User: The target is a tRNA methyltransferase from Pontibacillus, possibly just one domain of it. Where does my 67-residue minibinder meet it?

Target: MKKVISQVVKQKIRNLSVHDLLEQSREFNVPLTKSQATEIVAFLKNSNLNPLDEKDRMKALKKLAQITDPKTAQKVNKIFQEMIKENGLSHWF

Starting binder: SAEREAERLAREFREYARRALALAEEHPDELSPEEQLQVASDLVDRLLRTERAVVRTRRAGREAAAQ

The predicted pose of the binder on its target:
């Protein structure tokens, strides 16, 4: 089941649009410019990122910091970790 | 409180996820590859919906407390 979940998550990330990303960023209070969101989407579409894999996640957070800034990447990482804890998802990772 | 409601939403997701995964593990030969993808897709969609609801609930609580 974890492998299947990984495949689904990767597909949803690769299909994320700029508009979807801007909407999600507002909802999670992580403000992005349209230019930043465009660069992030391009990265996600061109990578075979598995966010359930720690190394892939660290690479993605590094890229996010380059596109935006280190504080924004830290905030996204904190949101991710809190989501995992709140929903009891540690066994997925 | 807003925090208690957020915790309730997260608990409901955990119960749903536990049952869905237990069903898939107890009957692995009864789920086709397509059915496994559907279960995984439903879980991911439900997680995102739950987390958005948690964030909205916490934001509403903060706005009410600030009034």

Reply: The site is mostly helical, spanning target residues from M1 to K12, Q24 to F28, and E82 to W92. All structures and outcomes here are computed predictions, so real binding may differ.

User: What does the binder substitution A40→F do?

Reply: A40 is in helix 2, with unknown contacts because the starting binder has no reliable placement. The substitution is predicted to destabilize the complex. Placement stays uncertain, so contacts cannot explain why.

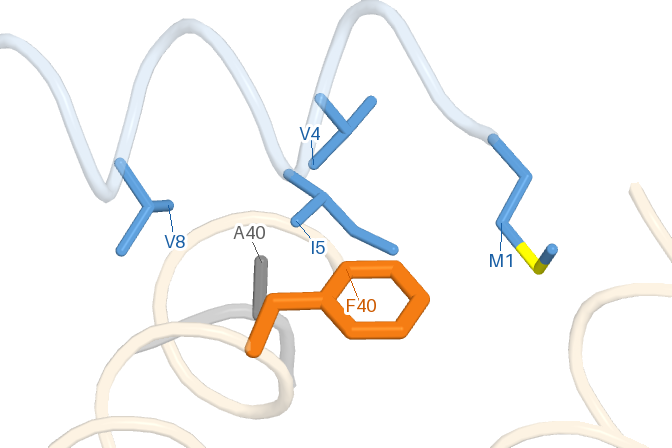
Binder A40→F, with the old side chain gray, the new one orange, and target M1, V4, I5 and V8 blue. Dashes in these pictures mark polar contacts in a single prediction; the text counts only contacts that most of the models share.

User: And D45→V?

Reply: The partners of D45, in helix 2, are also unknown. Valine is predicted to destabilize the complex, again without a trustworthy structure to interpret. The start remains the best design so far.

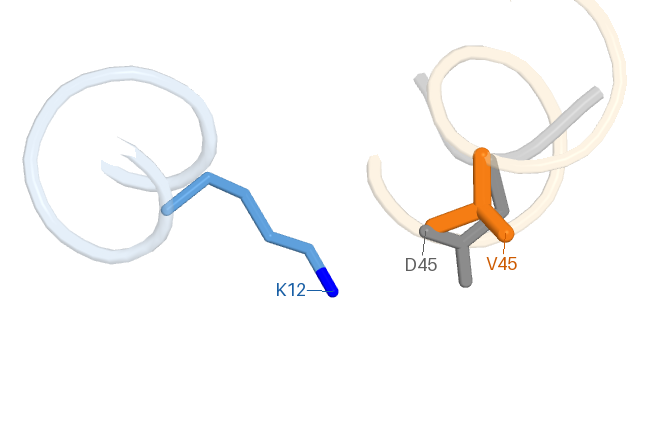
Binder D45→V with target K12.

User: What about E51→R?

Reply: E51, in helix 2, likewise has no assignable contacts. Arginine is predicted to stabilize the complex greatly and is carried forward. The binder now sits in a defined position, with R51 against target F28 and M83, salt-bridged to E86 and hydrogen-bonded to N87. Reversing the charge probably turns repulsion from E86 into attraction.

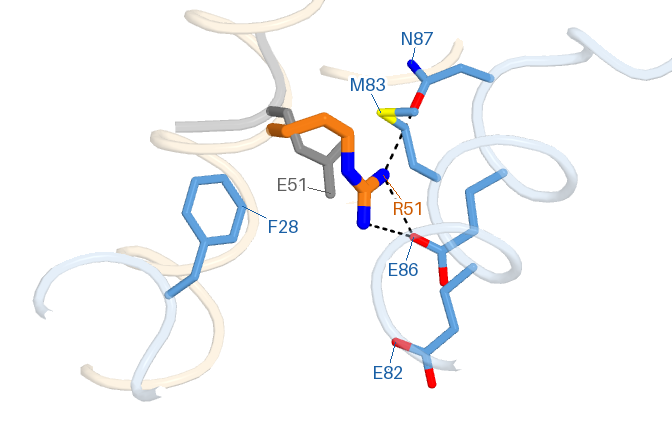
Binder E51→R with target F28, M83, E86 and N87.

User: How does A10→L fare?

Reply: A10, in helix 1, only grazes target E86 and N87. A large stabilization is predicted, making this variant the best design so far. Leucine rests against target E86, where its larger nonpolar side chain may fill a gap. Elsewhere, binder R56 gains packing with target E27, while binder L37 loses it with target V4.

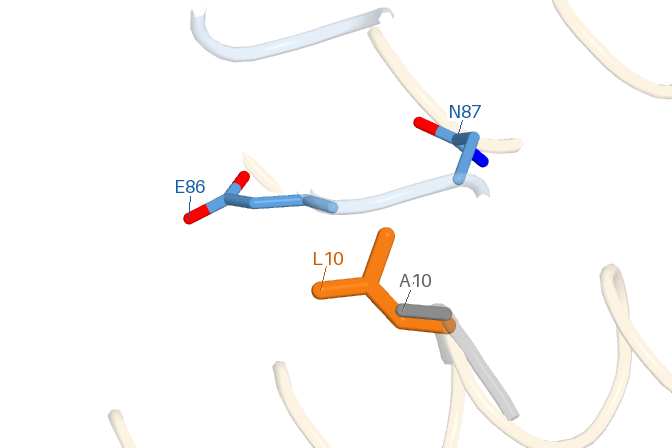
Binder A10→L with target E86 and N87.

User: What happens with R58→Y?

Reply: R58, in helix 2, forms a salt bridge with target E86. Tyrosine is predicted to destabilize the complex severely, so arginine stays. The neutral ring finds no lasting partner, and the lost charge pair is a likely cause.

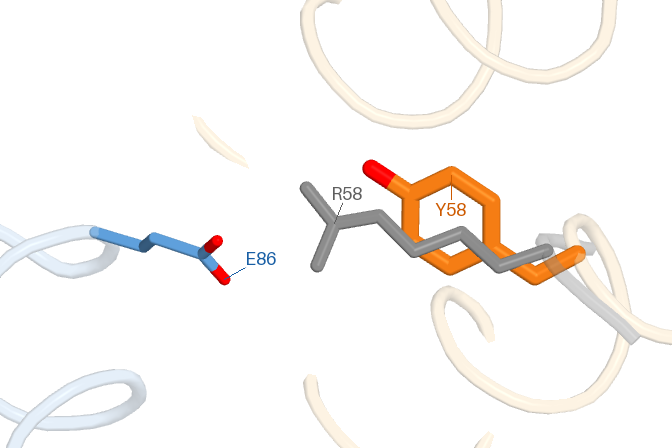
Binder R58→Y with target E86.

User: And L37→M?

Reply: L37, in helix 2, brushes target V4 and V8. Predicted stability is about the same, and leucine stays. Methionine fits more closely against both valines, apparently without net benefit.

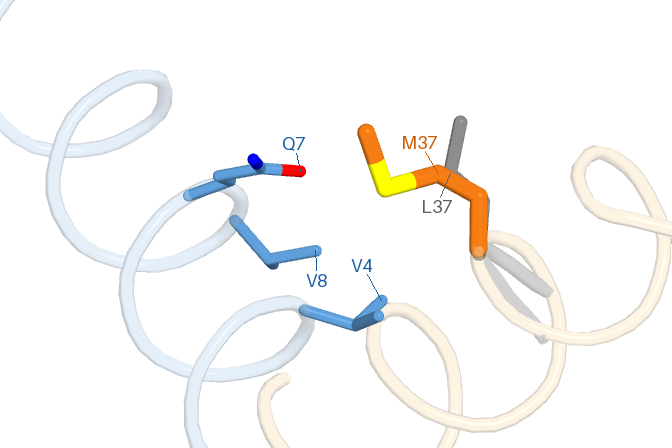
Binder L37→M with target V4, Q7 and V8.

User: What does R52→Y do?

Reply: R52, in helix 2, lies against target F28. The prediction shows little change, so R52 remains. Tyrosine hydrogen-bonds to target Q24 and contacts E27 and F28, but binder R51 and R56 lose their packing on that patch, perhaps cancelling the gain.

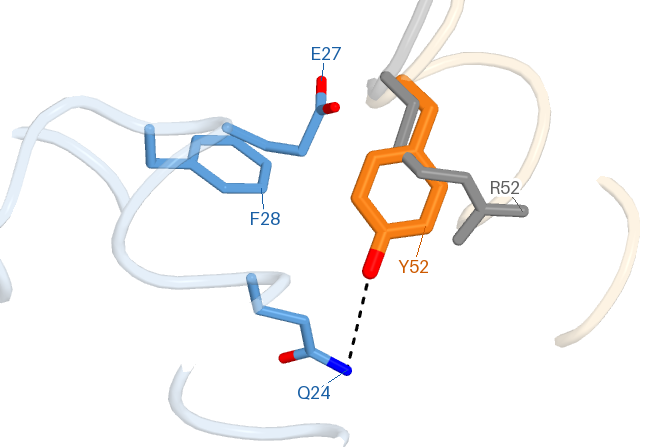
Binder R52→Y with target Q24, E27 and F28.

User: How about V55→R?

Reply: V55, in helix 2, also leans on target F28. The complex is predicted to be about as stable, and valine stays. Arginine keeps that contact and hydrogen-bonds to the backbone of target E27, though ordering a flexible side chain may offset the bond.

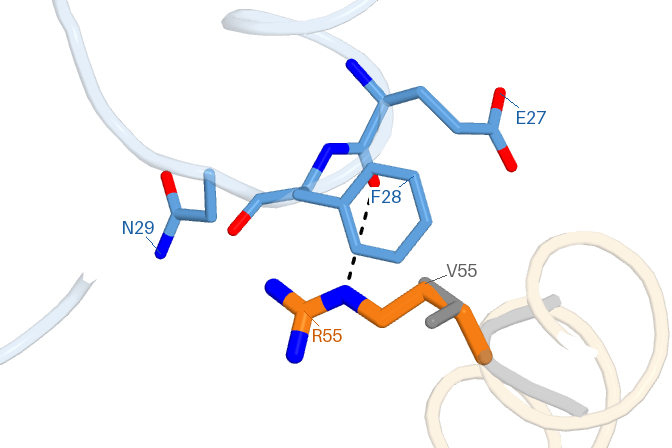
Binder V55→R with target E27, F28 and N29.

User: And R58→H?

Reply: R58 pairs with target E86. Histidine is predicted to destabilize the complex and is dropped. Shorter and mostly uncharged, it makes no persistent target contact, again suggesting that the salt bridge matters. The contacts do not explain why tyrosine costs more.

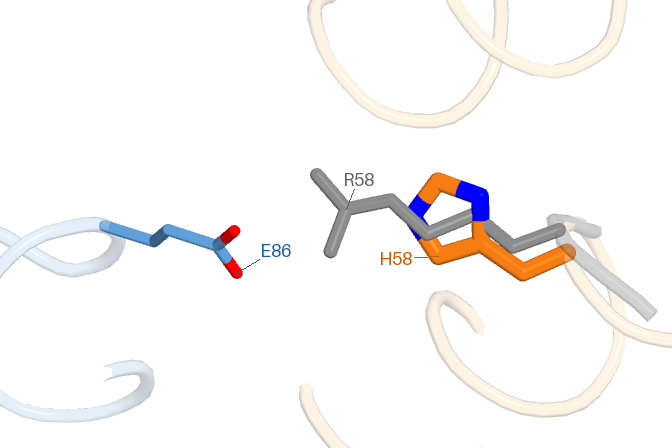
Binder R58→H with target E86.

User: What about R14→E?

Reply: R14, in helix 1, hydrogen-bonds to the backbone of target E86 and rests on N87. The prediction is a destabilized complex, so R14 stays. Glutamate only skims target E86, N87 and G88, and may be repelled by E86. Binder A24 also loses contact with target M1.

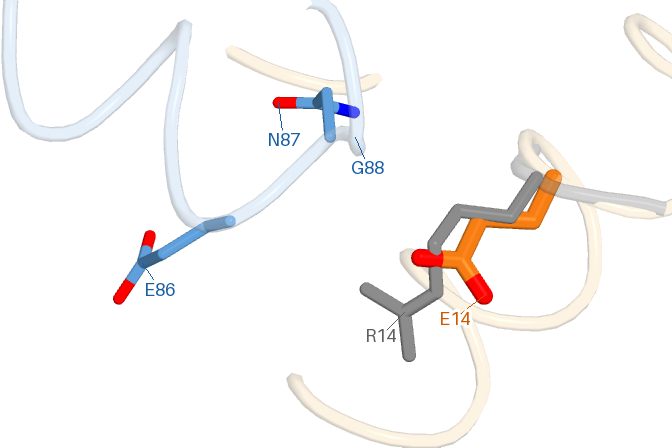
Binder R14→E with target E86, N87 and G88.

User: What do L21→E and E25→D do together?

Reply: Both are in helix 1, where L21 sits against target M1 and E25 hardly reaches it. The pair is predicted to stabilize the complex and joins the best design so far. E21 hydrogen-bonds to target H91 and W92 and lies against H91, while D25 hydrogen-bonds to the M1 backbone. Binder S41 gains contact with target V8, and binder R59 loses its bond to the backbone of target E27. The new polar contacts plausibly help, but neither substitution can be credited alone.

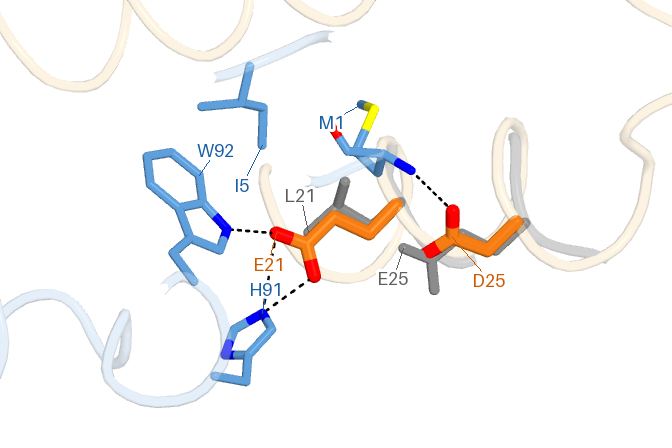
Binder L21→E and E25→D with target M1, I5, H91 and W92.

User: How does R14→K compare?

Reply: R14 still bonds to the backbone of target E86. Lysine leaves predicted stability essentially unchanged and is not adopted. It preserves the bond and the positive charge and touches target N87, so it seems a close stand-in.

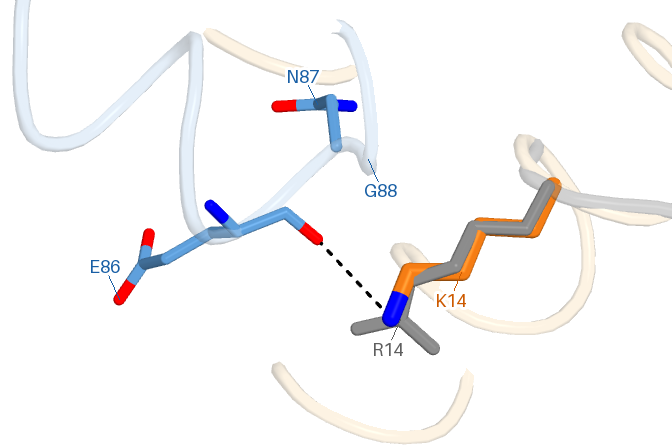
Binder R14→K with target E86, N87 and G88.

User: And L37→S?

Reply: L37 now rests on target V4. Serine is predicted to have little effect, and leucine stays. Serine scarcely reaches target V4 or V8, while binder S41 trades packing with V8 for a hydrogen bond to target K12. Since methionine also makes little difference, position 37 appears tolerant.

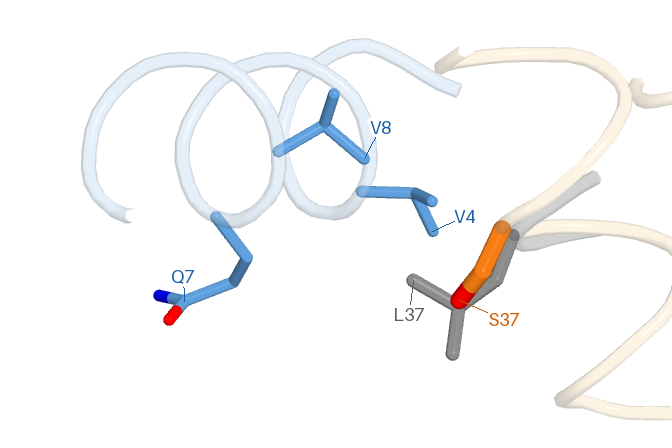
Binder L37→S with target V4, Q7 and V8.

User: What happens with R51→N?

Reply: R51 contacts target M83, pairs with E86 and hydrogen-bonds to N87. Asparagine is predicted to destabilize the complex, so arginine is retained. N51 sits against target F28 and M83 but lacks those polar interactions, and binder L47 loses contact with M83. Both reach and positive charge probably count here.

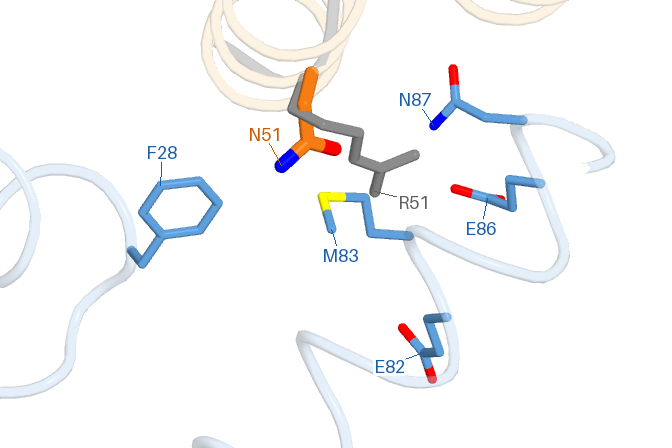
Binder R51→N with target F28, M83, E86 and N87.

User: What about R14→N?

Reply: R14 donates a hydrogen bond to the backbone of target E86. No real change in stability is predicted, and R14 stays. Asparagine loses the bond and just brushes target N87, while binder S41 bonds to target K12 and binder R52 meets target E27 and F28. The backbone bond thus looks dispensable, pointing to negative charge as glutamate's likely problem.

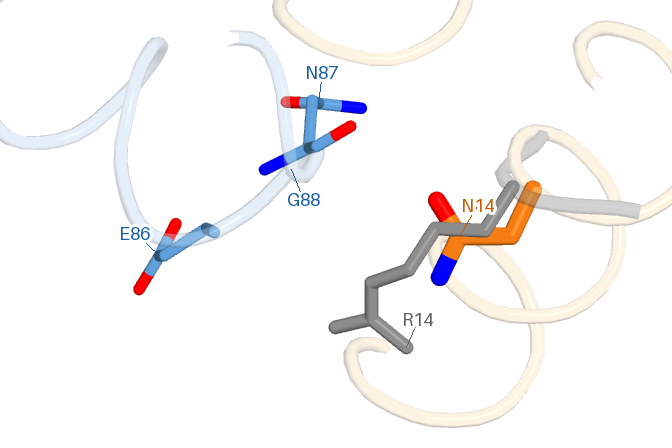
Binder R14→N with target E86, N87 and G88.

User: How does D25→W fare?

Reply: D25 bonds to the backbone of target M1. The variant is predicted to be about level with the best design so far, which keeps D25. Tryptophan covers target M1, V4 and I5, but binder A40 loses its contacts with V4 and I5, suggesting an even trade.

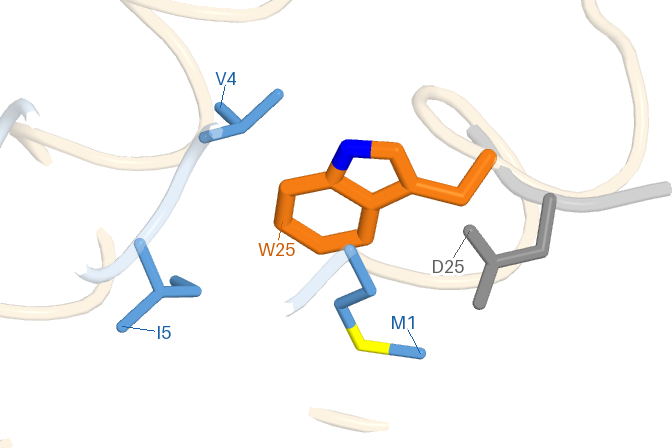
Binder D25→W with target M1, V4 and I5.

User: And S41→M?

Reply: S41, in helix 2, touches target V8. Predicted stability hardly moves, so serine stays. Methionine meets the same valine, and binder L48 gains contact with target K12, but the extra bulk seems to add little.

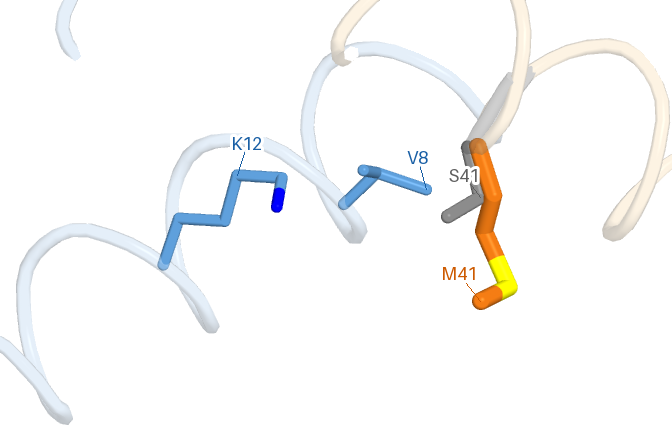
Binder S41→M with target V8 and K12.

User: Which design is best overall?

Reply: The variant carrying A10→L, L21→E, E25→D and E51→R. It has a confidently modelled interface and is predicted to form a far more stable complex than the start.

Its sequence: SAEREAERLLREFREYARRAEALADEHPDELSPEEQLQVASDLVDRLLRTRRAVVRTRRAGREAAAQ

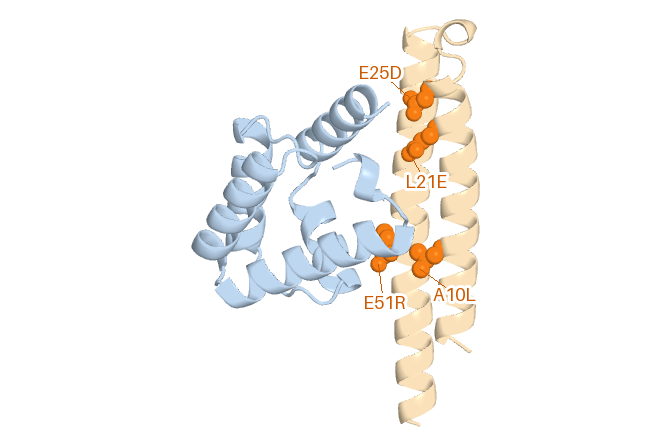
The whole final complex, with the target pale blue, the binder pale orange, and side chains that differ from the start as orange spheres.

User: What does this target want from a binder?

Reply: Above all, the predictions favor engaging target E86, with long, positive side chains at binder positions 51 and 58 and leucine over alanine at 10. They also favor E21 and D25 together, as hydrogen-bonding partners for target H91, W92 and the M1 backbone.

In the modelled complex, binder F13, L43 and L47 cover the nonpolar patch around target M83, L89 and W92, while binder A24, V39, A40 and V44 meet the target's N-terminal stretch. Binder V55 lies on target F28, binder D45 pairs with target K12, and binder R56 and R59 pair with target E27. Most of these roles rest on the structure alone.

The predictions disfavor tyrosine or histidine at binder position 58, glutamate or asparagine at 51, and glutamate at 14. Phenylalanine at 40 and valine at 45 also fare worse, though they are assessed only in the uncertainly placed starting binder. Positions 25, 37, 41, 52 and 55 accept the alternatives tried without predicted gain, so a new contact need not mean a more stable complex.